The target was CcmA, a cell shape determination protein from Alphaproteobacteria, in a sequence that may represent a single domain. The site comprised two stretches of strand, K27 to V30 and E35 to T41, the turn between them, and the flanking loop residues I22 to A26, S42 and A43.

Target sequence: MFDKNKKNDLNLDKPSKPGTPIPGSAKVIVGAGVEMKGEITSASEVQIDGNAEINMDTENLMVGQMGQLKGEIKTKNADIWGEFDGNMEVSSTLTIQEKGMVKGQIKYSALQIKLGGQLMGDVQTIDKPRIKAVPNPTEINTNKNN

The starting design was a 70-residue minibinder: DDVDKNGTVTLNLDEDDKTIKAPKGTSPTLILRPAPKKGTGTATFTVIQESDDDDKDKTVTVTVTYTNSN

In silico complex, binder last:
């Protein structure tokens, strides 16, 4: 039942040895030397090694050491080895590596900064689903108070 | 350009729009590289992620304005 569209010219057996393809999305790599502006939609992974101004909504973002990214980003996880400047909302974990620099309006749920990494600007935690043990309504908004 | 044996498509940024179909169960990787010619342009790259049901294919879109200067 691994046929797609009833064709068998492709290897309809999924590769028998590996585990899991990452279903449902492509990975996009903006290579070193690229200078671009634009949008990336629905990719599950994006890696930036070039100089890019991009609006994107993805699940995993990596800015490589040579990468310079600007724009409005929504992602679940971000791993910043190079530079980011703009608006970023990271619904799970933002990791800033030793030479990483993140600047601008930044929201995150969890933050890891390696020794030497930098985070500057307007930085807030994201309101998360309250697992309520939870504070009554006044506590759901931690952006002001905790 | 077909996806290579590692699921990777390498695309030079030179004014060509492209559509790539990714078979069910695959997750292609698009690598964007600068083209050797200087210039600016725009491009749209579309990946159609096929599913068991054609009506449920998912689409990944990269829309870019690029500059090839070095």
């Amino acid at each position: 039942m691994f046929d797609k569209n009833k064709k068998n010219d492709l290897n309809l057996d999924k590769p028998s040895k590996p585990g899991t393809p990452i279903p449902g999305s492509a990975k996009v790599i903006v290579g070193a030397g690229v200078e671009m502006k634009g949008e990336i939609t629905s990719a599950s992974e994006v890696q930036i090694d070039g100089n890019a101004e991009i609006n994107m909504d993805t699940e995993n973002l990596m800015v490589g050491q040579m990468g310079q990214l600007k724009g409005e980003i929504k992602t679940k996880n971000a791993d910043i080895w190079g530079e980011f400047d703009g608006n970023m909302e990271v619904s799970s974990t933002l990791t800033i590596q030793e030479k990483g620099m993140v600047k601008g309006q930044i929201k995150y749920s969890a933050l890891q900064i390696k020794l030497g990494g930098q985070l500057m600007g307007d930085v807030q935690t994201i309101d998360k689903p309250r697992i309520k043990a939870v504070p009554n309504p006044t506590e759901i908004n931690t952006n002001k108070n905790n | 350009d077909d996806v290579d044996k590692n699921g990777t498509v390498t695309l030079n940024l030179d004014e060509d729009d492209k559509t790539i179909k990714a078979p069910k169960g695959t997750s292609p990787t698009l690598i964007l590289r600068p083209a050797p010619k200087k210039g600016t342009g725009t491009a749209t790259f579309t990946v159609i992620q096929e599913s068991d049901d054609d009506d449920k294919d998912k689409t990944v879109t990269v829309t870019v304005t690029y500059t090839n200067s070095n």

Nothing here was measured: every structure and outcome came from a predictive model.

The binder met the site with two strands. In the first, the backbones of L30 and L32 hydrogen-bonded to target K27, I29 and G31, with P28 and P34 making contact at either end. In the second, T61, T63, T65 and T67 paired with target T41, E39, K37 and E35, while V60, V62 and V64 supplied nonpolar contacts. Each round mutated the reference, meaning the best design so far, and mutations were carried forward only if the variant scored above it.

## Round 1

With P23->K + T26->D + P28->G, predicted binding was far weaker, and the complex could not be modelled reliably. Binder P23 and T26 had made no steady target contact, but P28 had rested against target A26 and hydrogen-bonded to the K27 backbone. Glycine removes the ring and frees the chain, which may have loosened the entry to the strand, though the three mutations cannot be separated.

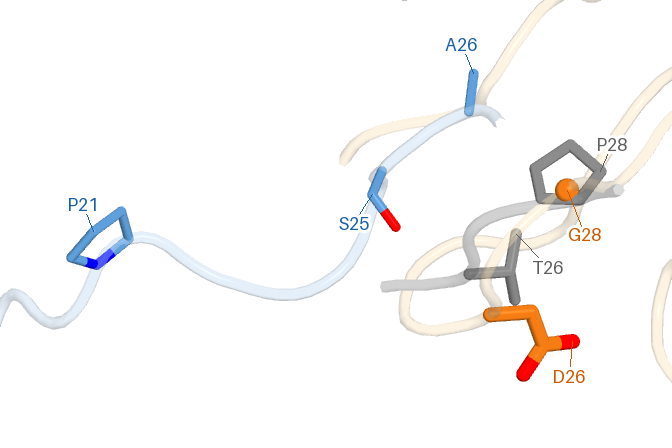
P28->G and T26->D near target P21, S25 and A26, with old side chains in gray, new ones in orange and target residues in blue. Here and below, any dashes link polar atoms that lie close in one sampled model; the text counts only contacts that most of the models share.

## Round 2

G25->R + L32->R + D54->E scored far below the reference and left the binder's placement uncertain. Of the three, only L32 had steadily engaged the target, pairing with I29 and G31 and leaning on V30. A charge beside that valine is a plausible cause, although the two loop changes may have contributed.

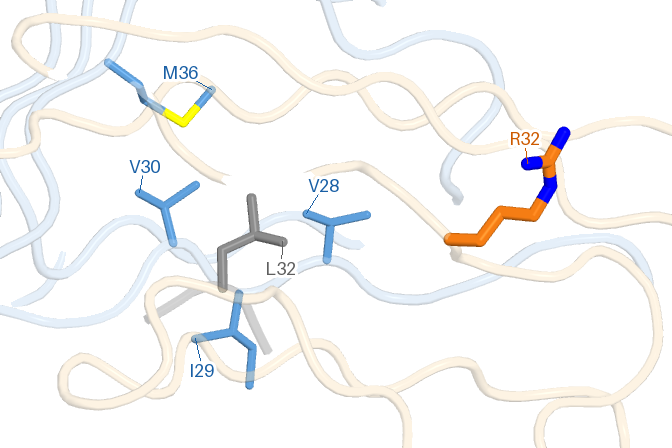
L32->R, laid onto the reference pose, with target V28, I29, V30 and M36.

## Round 3

D16->K made the modelled interaction stronger and became the reference. Neither side chain had a steady contact with the target. Elsewhere, binder L13 and L32 now reached target M36, and V64 reached K37. The charge reversal presumably acted indirectly, perhaps by altering how the binder's own loop settled.

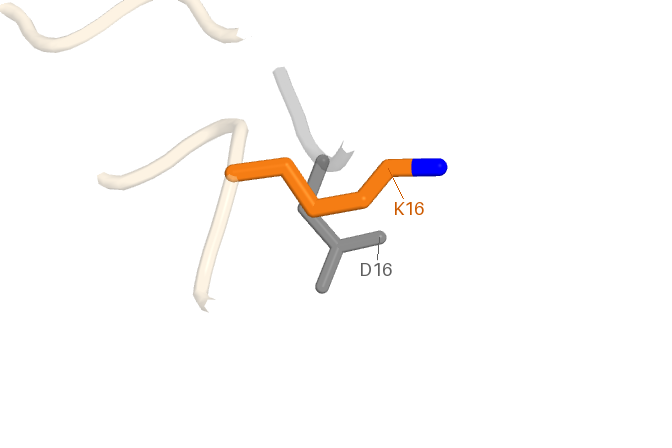
D16->K, with no target residue close enough to draw.

## Round 4

The L30->V variant was predicted to bind worse. Valine kept the backbone hydrogen bonds to target K27 and I29, but the three contacts gained in round 3 disappeared. Since L30 worked on the target through its backbone, its side chain may have helped position the strand, a job the shorter, beta-branched valine could do less well.

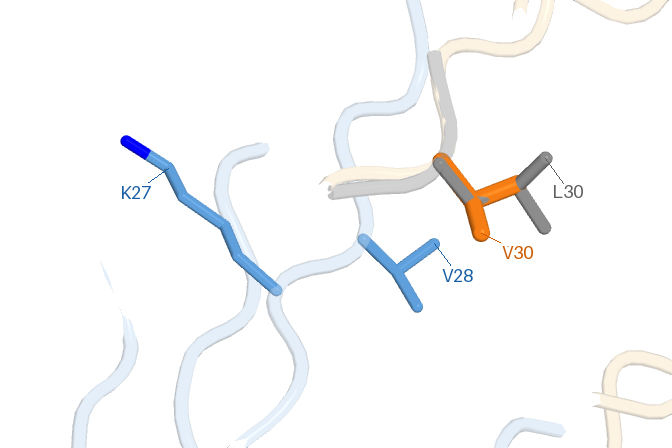
L30->V beside target K27 and V28.

## Round 5

L13->W + S51->I + T65->V was expected to be a much weaker binder, and no dependable complex emerged. Binder L13 had lain against target V34 and M36, T65 had paired with the K37 backbone, and S51 had no steady contact. Tryptophan may have crowded the nonpolar patch, and valine lacks threonine's hydroxyl, but neither effect was isolated.

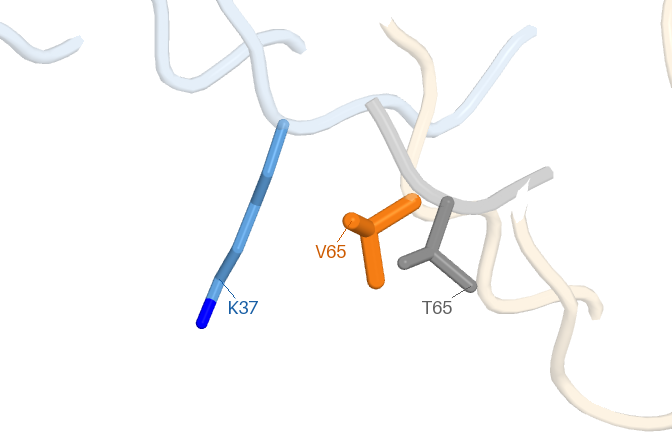
T65->V beside target K37.

## Round 6

Y66->M weakened predicted binding greatly, leaving the binding mode unresolved. In the reference, the tyrosine had touched target M36. Methionine is nonpolar too, so greasiness alone was apparently insufficient. The flat, rigid ring may have supported the interface or the binder's own fold.

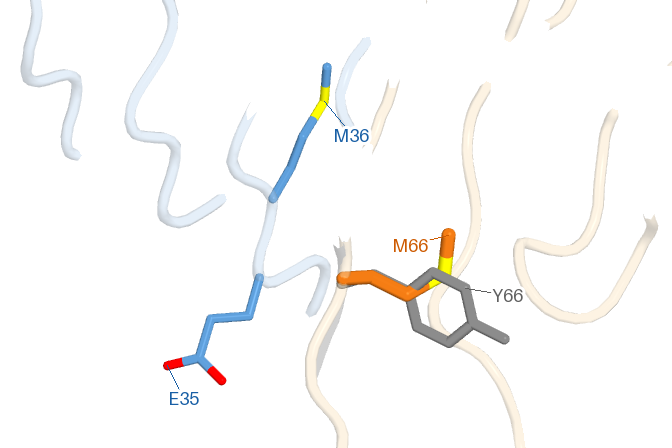
Y66->M beside target E35 and M36.

## Round 7

S27->P + D54->P + V64->P was predicted to bind better, and all three were carried forward. Binder position 27 traded a hydrogen bond to target S25 for a contact with G24. P64 kept target M36 but let go of K37, and position 54 still had no steady contact. Binder V47 gained target A26 and K58 gained I22 and S25, while L13 and L32 lost M36 and V60 lost S42.

The contacts thus shifted toward the target's I22 to A26 loop, possibly because the prolines stiffened the binder, though none can be credited alone. Proline often disrupts strands, but position 64 lay between the residues that hydrogen-bonded to the target, which may explain why it was tolerated.

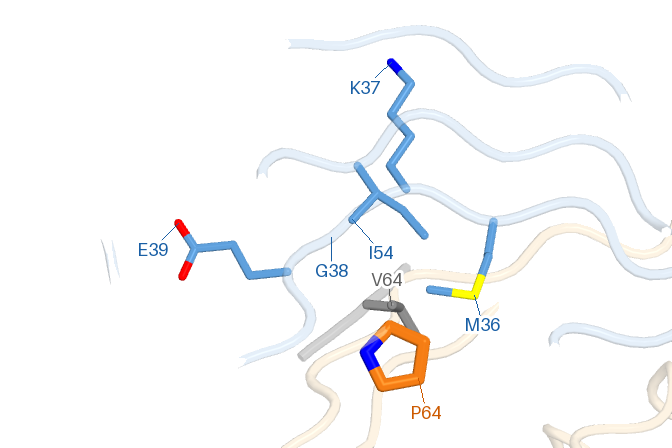
V64->P with target M36, K37, G38, E39 and I54.

## Round 8

After D1->S, predicted binding was stronger, and the serine joined the reference. This removed a negative charge from the binder's N terminus, where neither residue made steady contact with the target. The contacts offered no explanation for the gain.

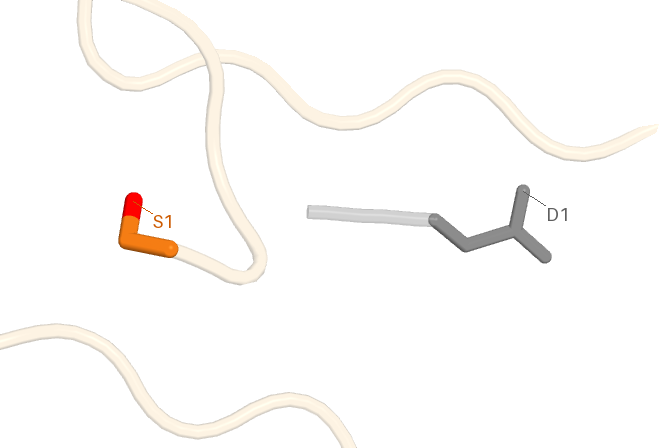
D1->S, with the old binder laid onto the new pose and no target residue near enough to draw.

## Round 9

L13->M + P27->N + S69->P scored below the reference. Binder M13 added target M36 to the existing V34 contact, and position 69 only grazed E35, as before. N27 gave up the proline's contact with target G24 and merely brushed I22 and S25. Binder K58 gained target S42 but lost I22 and a hydrogen bond to the P23 backbone, and V47 lost A26. The looser hold on that loop may have outweighed the additions.

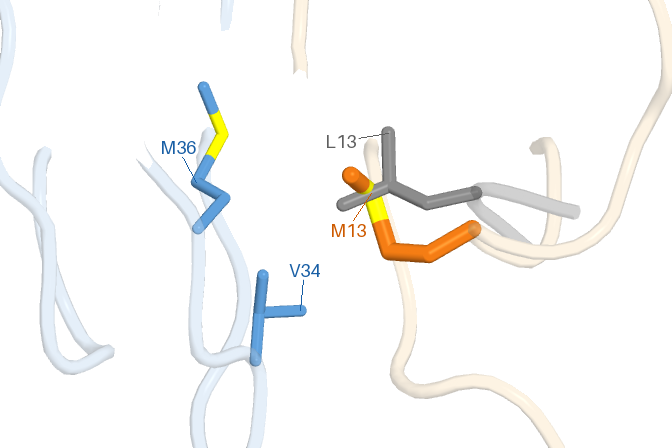
L13->M beside target V34 and M36.

## Round 10

The modelled interaction became far weaker with L30->M + L32->R + V47->Q, and the binder found no convincing placement. Both leucines had paired with the target's K27 to G31 stretch, and V47 had touched A26. Arginine and glutamine put polar groups where nonpolar contacts had been. L32->R had now appeared in two heavy losses, both times in company.

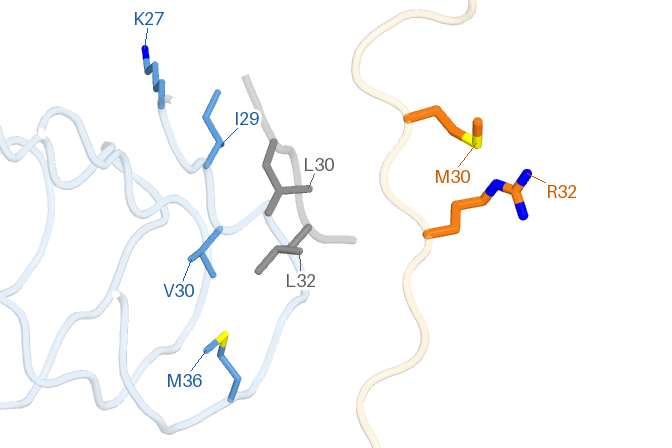
L32->R and L30->M, laid onto the reference pose, with target K27, I29, V30 and M36.

## Round 11

On its own, L32->W was predicted to bind far worse, with no trustworthy model of the complex. Leucine had fitted against target V30 while its backbone bonded to I29 and G31. Tryptophan is also hydrophobic, so the likely problem was its bulk, which could hold the two strands apart.

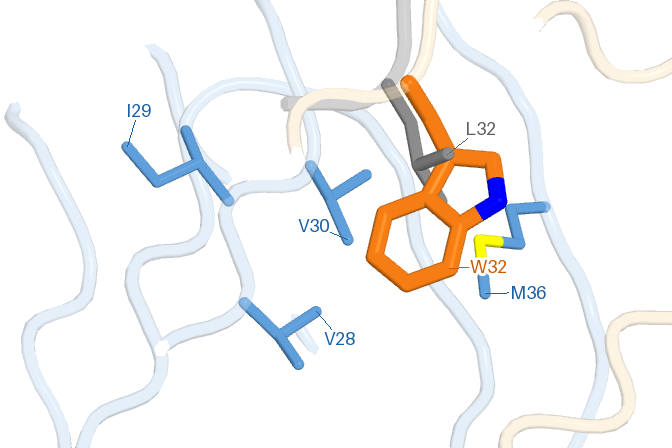
L32->W with target V28, I29, V30 and M36.

## Round 12

L32->I was expected to be a weaker binder. The backbone bonds to target I29 and G31 survived and binder Y66 regained M36, but position 32 no longer touched V30. Isoleucine matches leucine in size and branches closer to the backbone, which suggests that shape mattered here as well as volume.

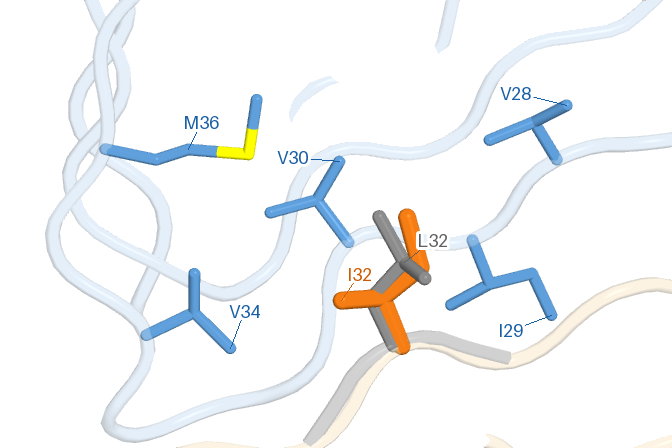
L32->I with target V28, I29, V30, V34 and M36.

## Round 13

L30->V, tried on the updated reference, again gave weaker predicted binding. The pairing with target K27 and I29 held and binder P27 picked up S25, but K58 lost its hydrogen bond to the target's P23 backbone. As in round 4, the losses lay away from the mutation, consistent with a role in positioning the binder.

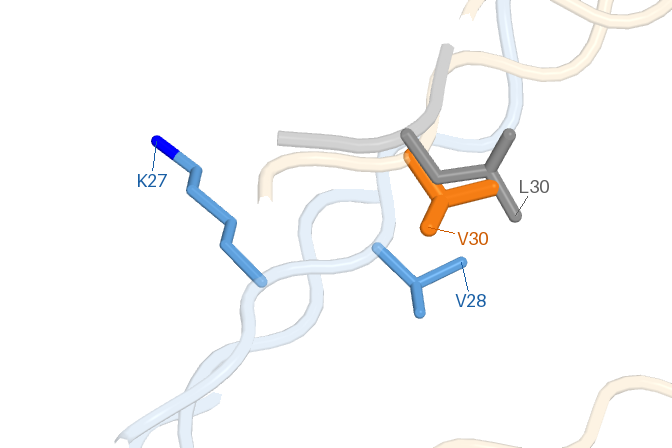
L30->V next to target K27 and V28.

## Round 14

L30->W scored far below the reference, and the model could not place the binder with confidence. The leucine had sat in the middle of the pairing with target K27 and I29. A large indole there may have distorted the strand or the binder's packing behind it.

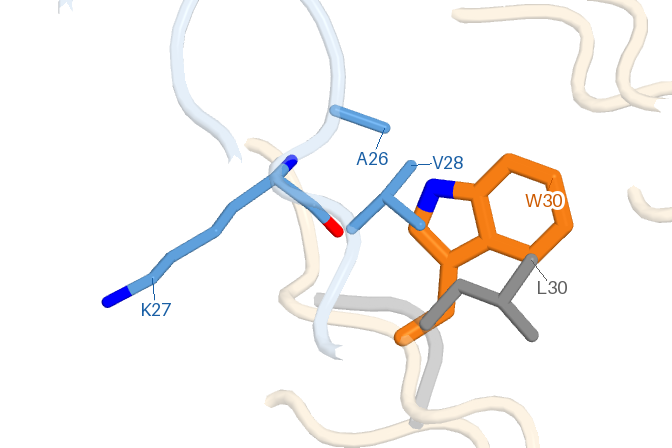
L30->W, laid onto the reference pose, with target A26, K27 and V28.

## Round 15

Predicted binding was much weaker with P34->Y, and the docking became uncertain. The proline had nestled against target G33 and V34, at the turn between the site's strands. Tyrosine adds bulk and releases the backbone constraint, and either could have spoiled that close fit.

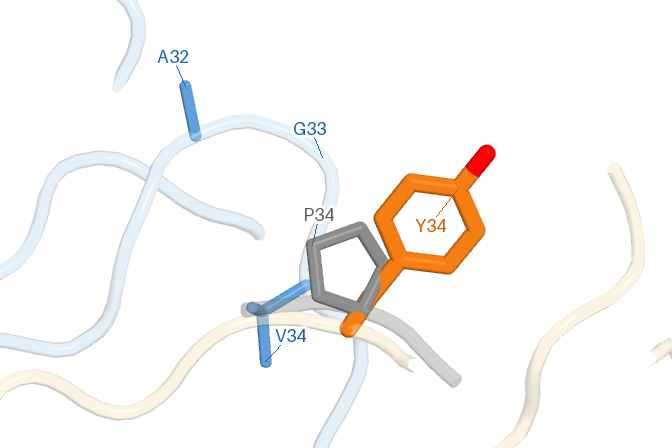
P34->Y beside target A32, G33 and V34.

## Round 16

I31->L + L32->Y + V60->W was expected to be a far weaker binder and yielded no reliable arrangement. Binder I31 had contacted target I29, L32 had contacted V30, and V60 had sat against A26 and A43. Both new aromatics replaced compact side chains, so crowding seems likely, in keeping with round 11, but the blame cannot be divided.

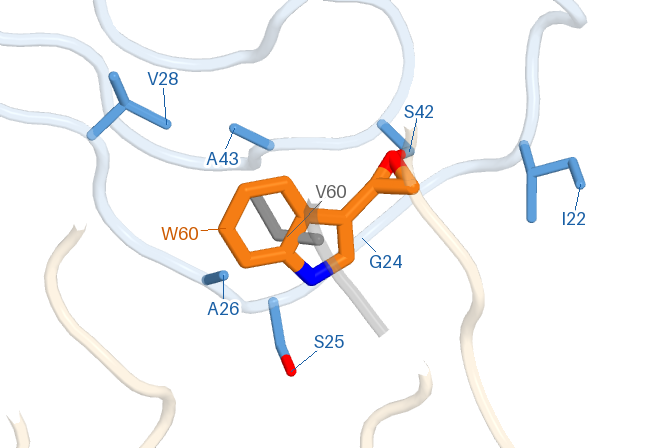
V60->W with target I22, G24, S25, A26, V28, S42 and A43.

## Round 17

L30->F made the modelled interaction far weaker. The backbone hydrogen bonds to target K27 and I29 were still present, so the contacts did not explain the drop. Alongside the valine and tryptophan results, it suggested a space suited to leucine, where aromatic rings cost more than a shorter chain.

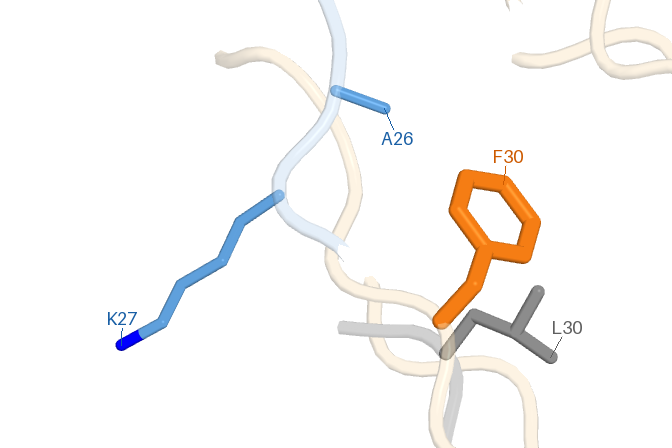
L30->F beside target A26 and K27.

## Round 18

The V47->K variant was predicted to bind much worse, and its position on the target was poorly defined. Valine had met the methyl group of target A26. A long, charged lysine is a poor partner for that small nonpolar surface, and it may also have unsettled the binder's own strand.

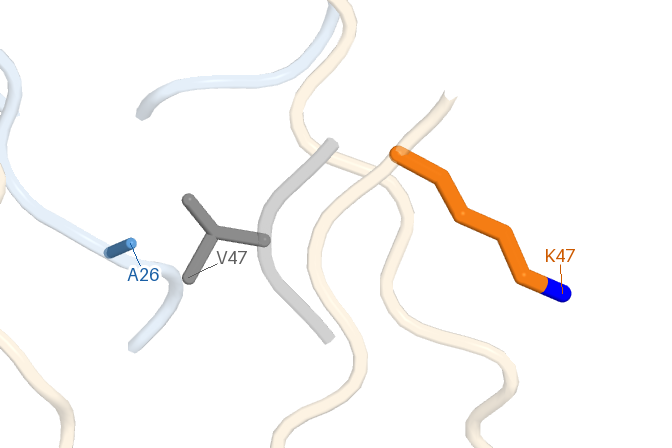
V47->K, laid onto the reference pose, beside target A26.

## Round 19

P28->Q + T29->K + T61->H scored far below the reference, without a credible bound structure. Binder P28 had engaged target A26 and K27, T29 had lain against K27 and I29, and T61 had paired with T41. The new lysine could have been repelled by target K27, and two strand-favoring threonines were lost along with the proline. Any of these might have been responsible.

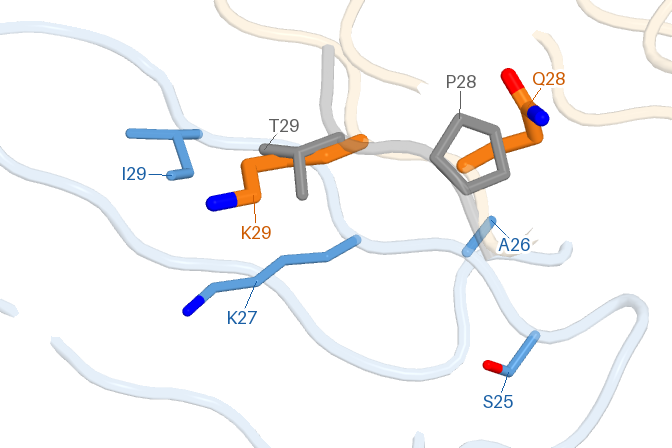
P28->Q and T29->K with target S25, A26, K27 and I29.

## The best design

The best design was the reference from round 8, carrying D1->S + D16->K + S27->P + D54->P + V64->P. It was predicted to bind far better than the start, with a confidently modelled interface.

Final sequence: SDVDKNGTVTLNLDEKDKTIKAPKGTPPTLILRPAPKKGTGTATFTVIQESDDPDKDKTVTVTPTYTNSN

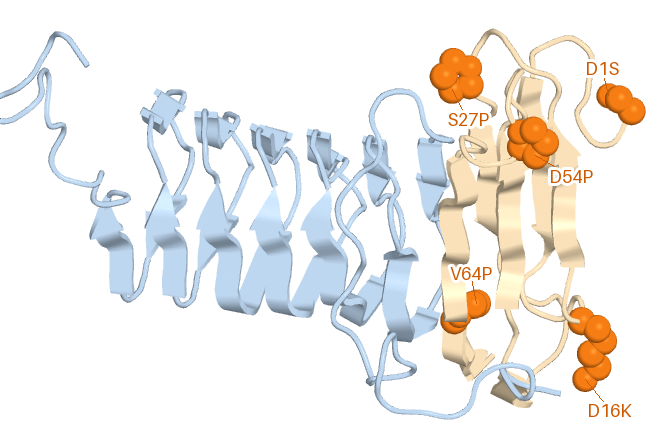
The final complex, with the target in pale blue, the binder in pale orange and side chains that differ from the start as orange spheres.

## What the target wants

The predictions favored a binder that paired backbone to backbone with both stretches of the site: positions 28, 30 and 32 along target K27 to G31, and threonines 61, 63, 65 and 67 along T41 to E35. Compact, mostly nonpolar side chains filled in around them, with binder T29 and I31 on target I29, V62 on V28 and I40, V60 on A26 and A43, P64 on M36 and L13 on V34.

Single mutations gave the firmest preferences: leucine at binder positions 30 and 32, proline over tyrosine at 34, valine over lysine at 47, and tyrosine over methionine at 66. Away from the interface, serine at 1 and lysine at 16 were each favored over aspartate. The prolines at 27, 54 and 64 were supported only as a set, as part of a design in which P27, P28, V47 and K58 held the target's I22 to A26 loop.

The predictions argued against aromatic rings at binder positions 30, 32 and 34, beta branching at 30 and 32, and lysine at 47. With less certainty, they also disfavored arginine at 32 and replacing P28. Extra contacts with target M36 did not reliably accompany stronger predicted binding, and intact backbone pairing was not enough without well-fitting side chains.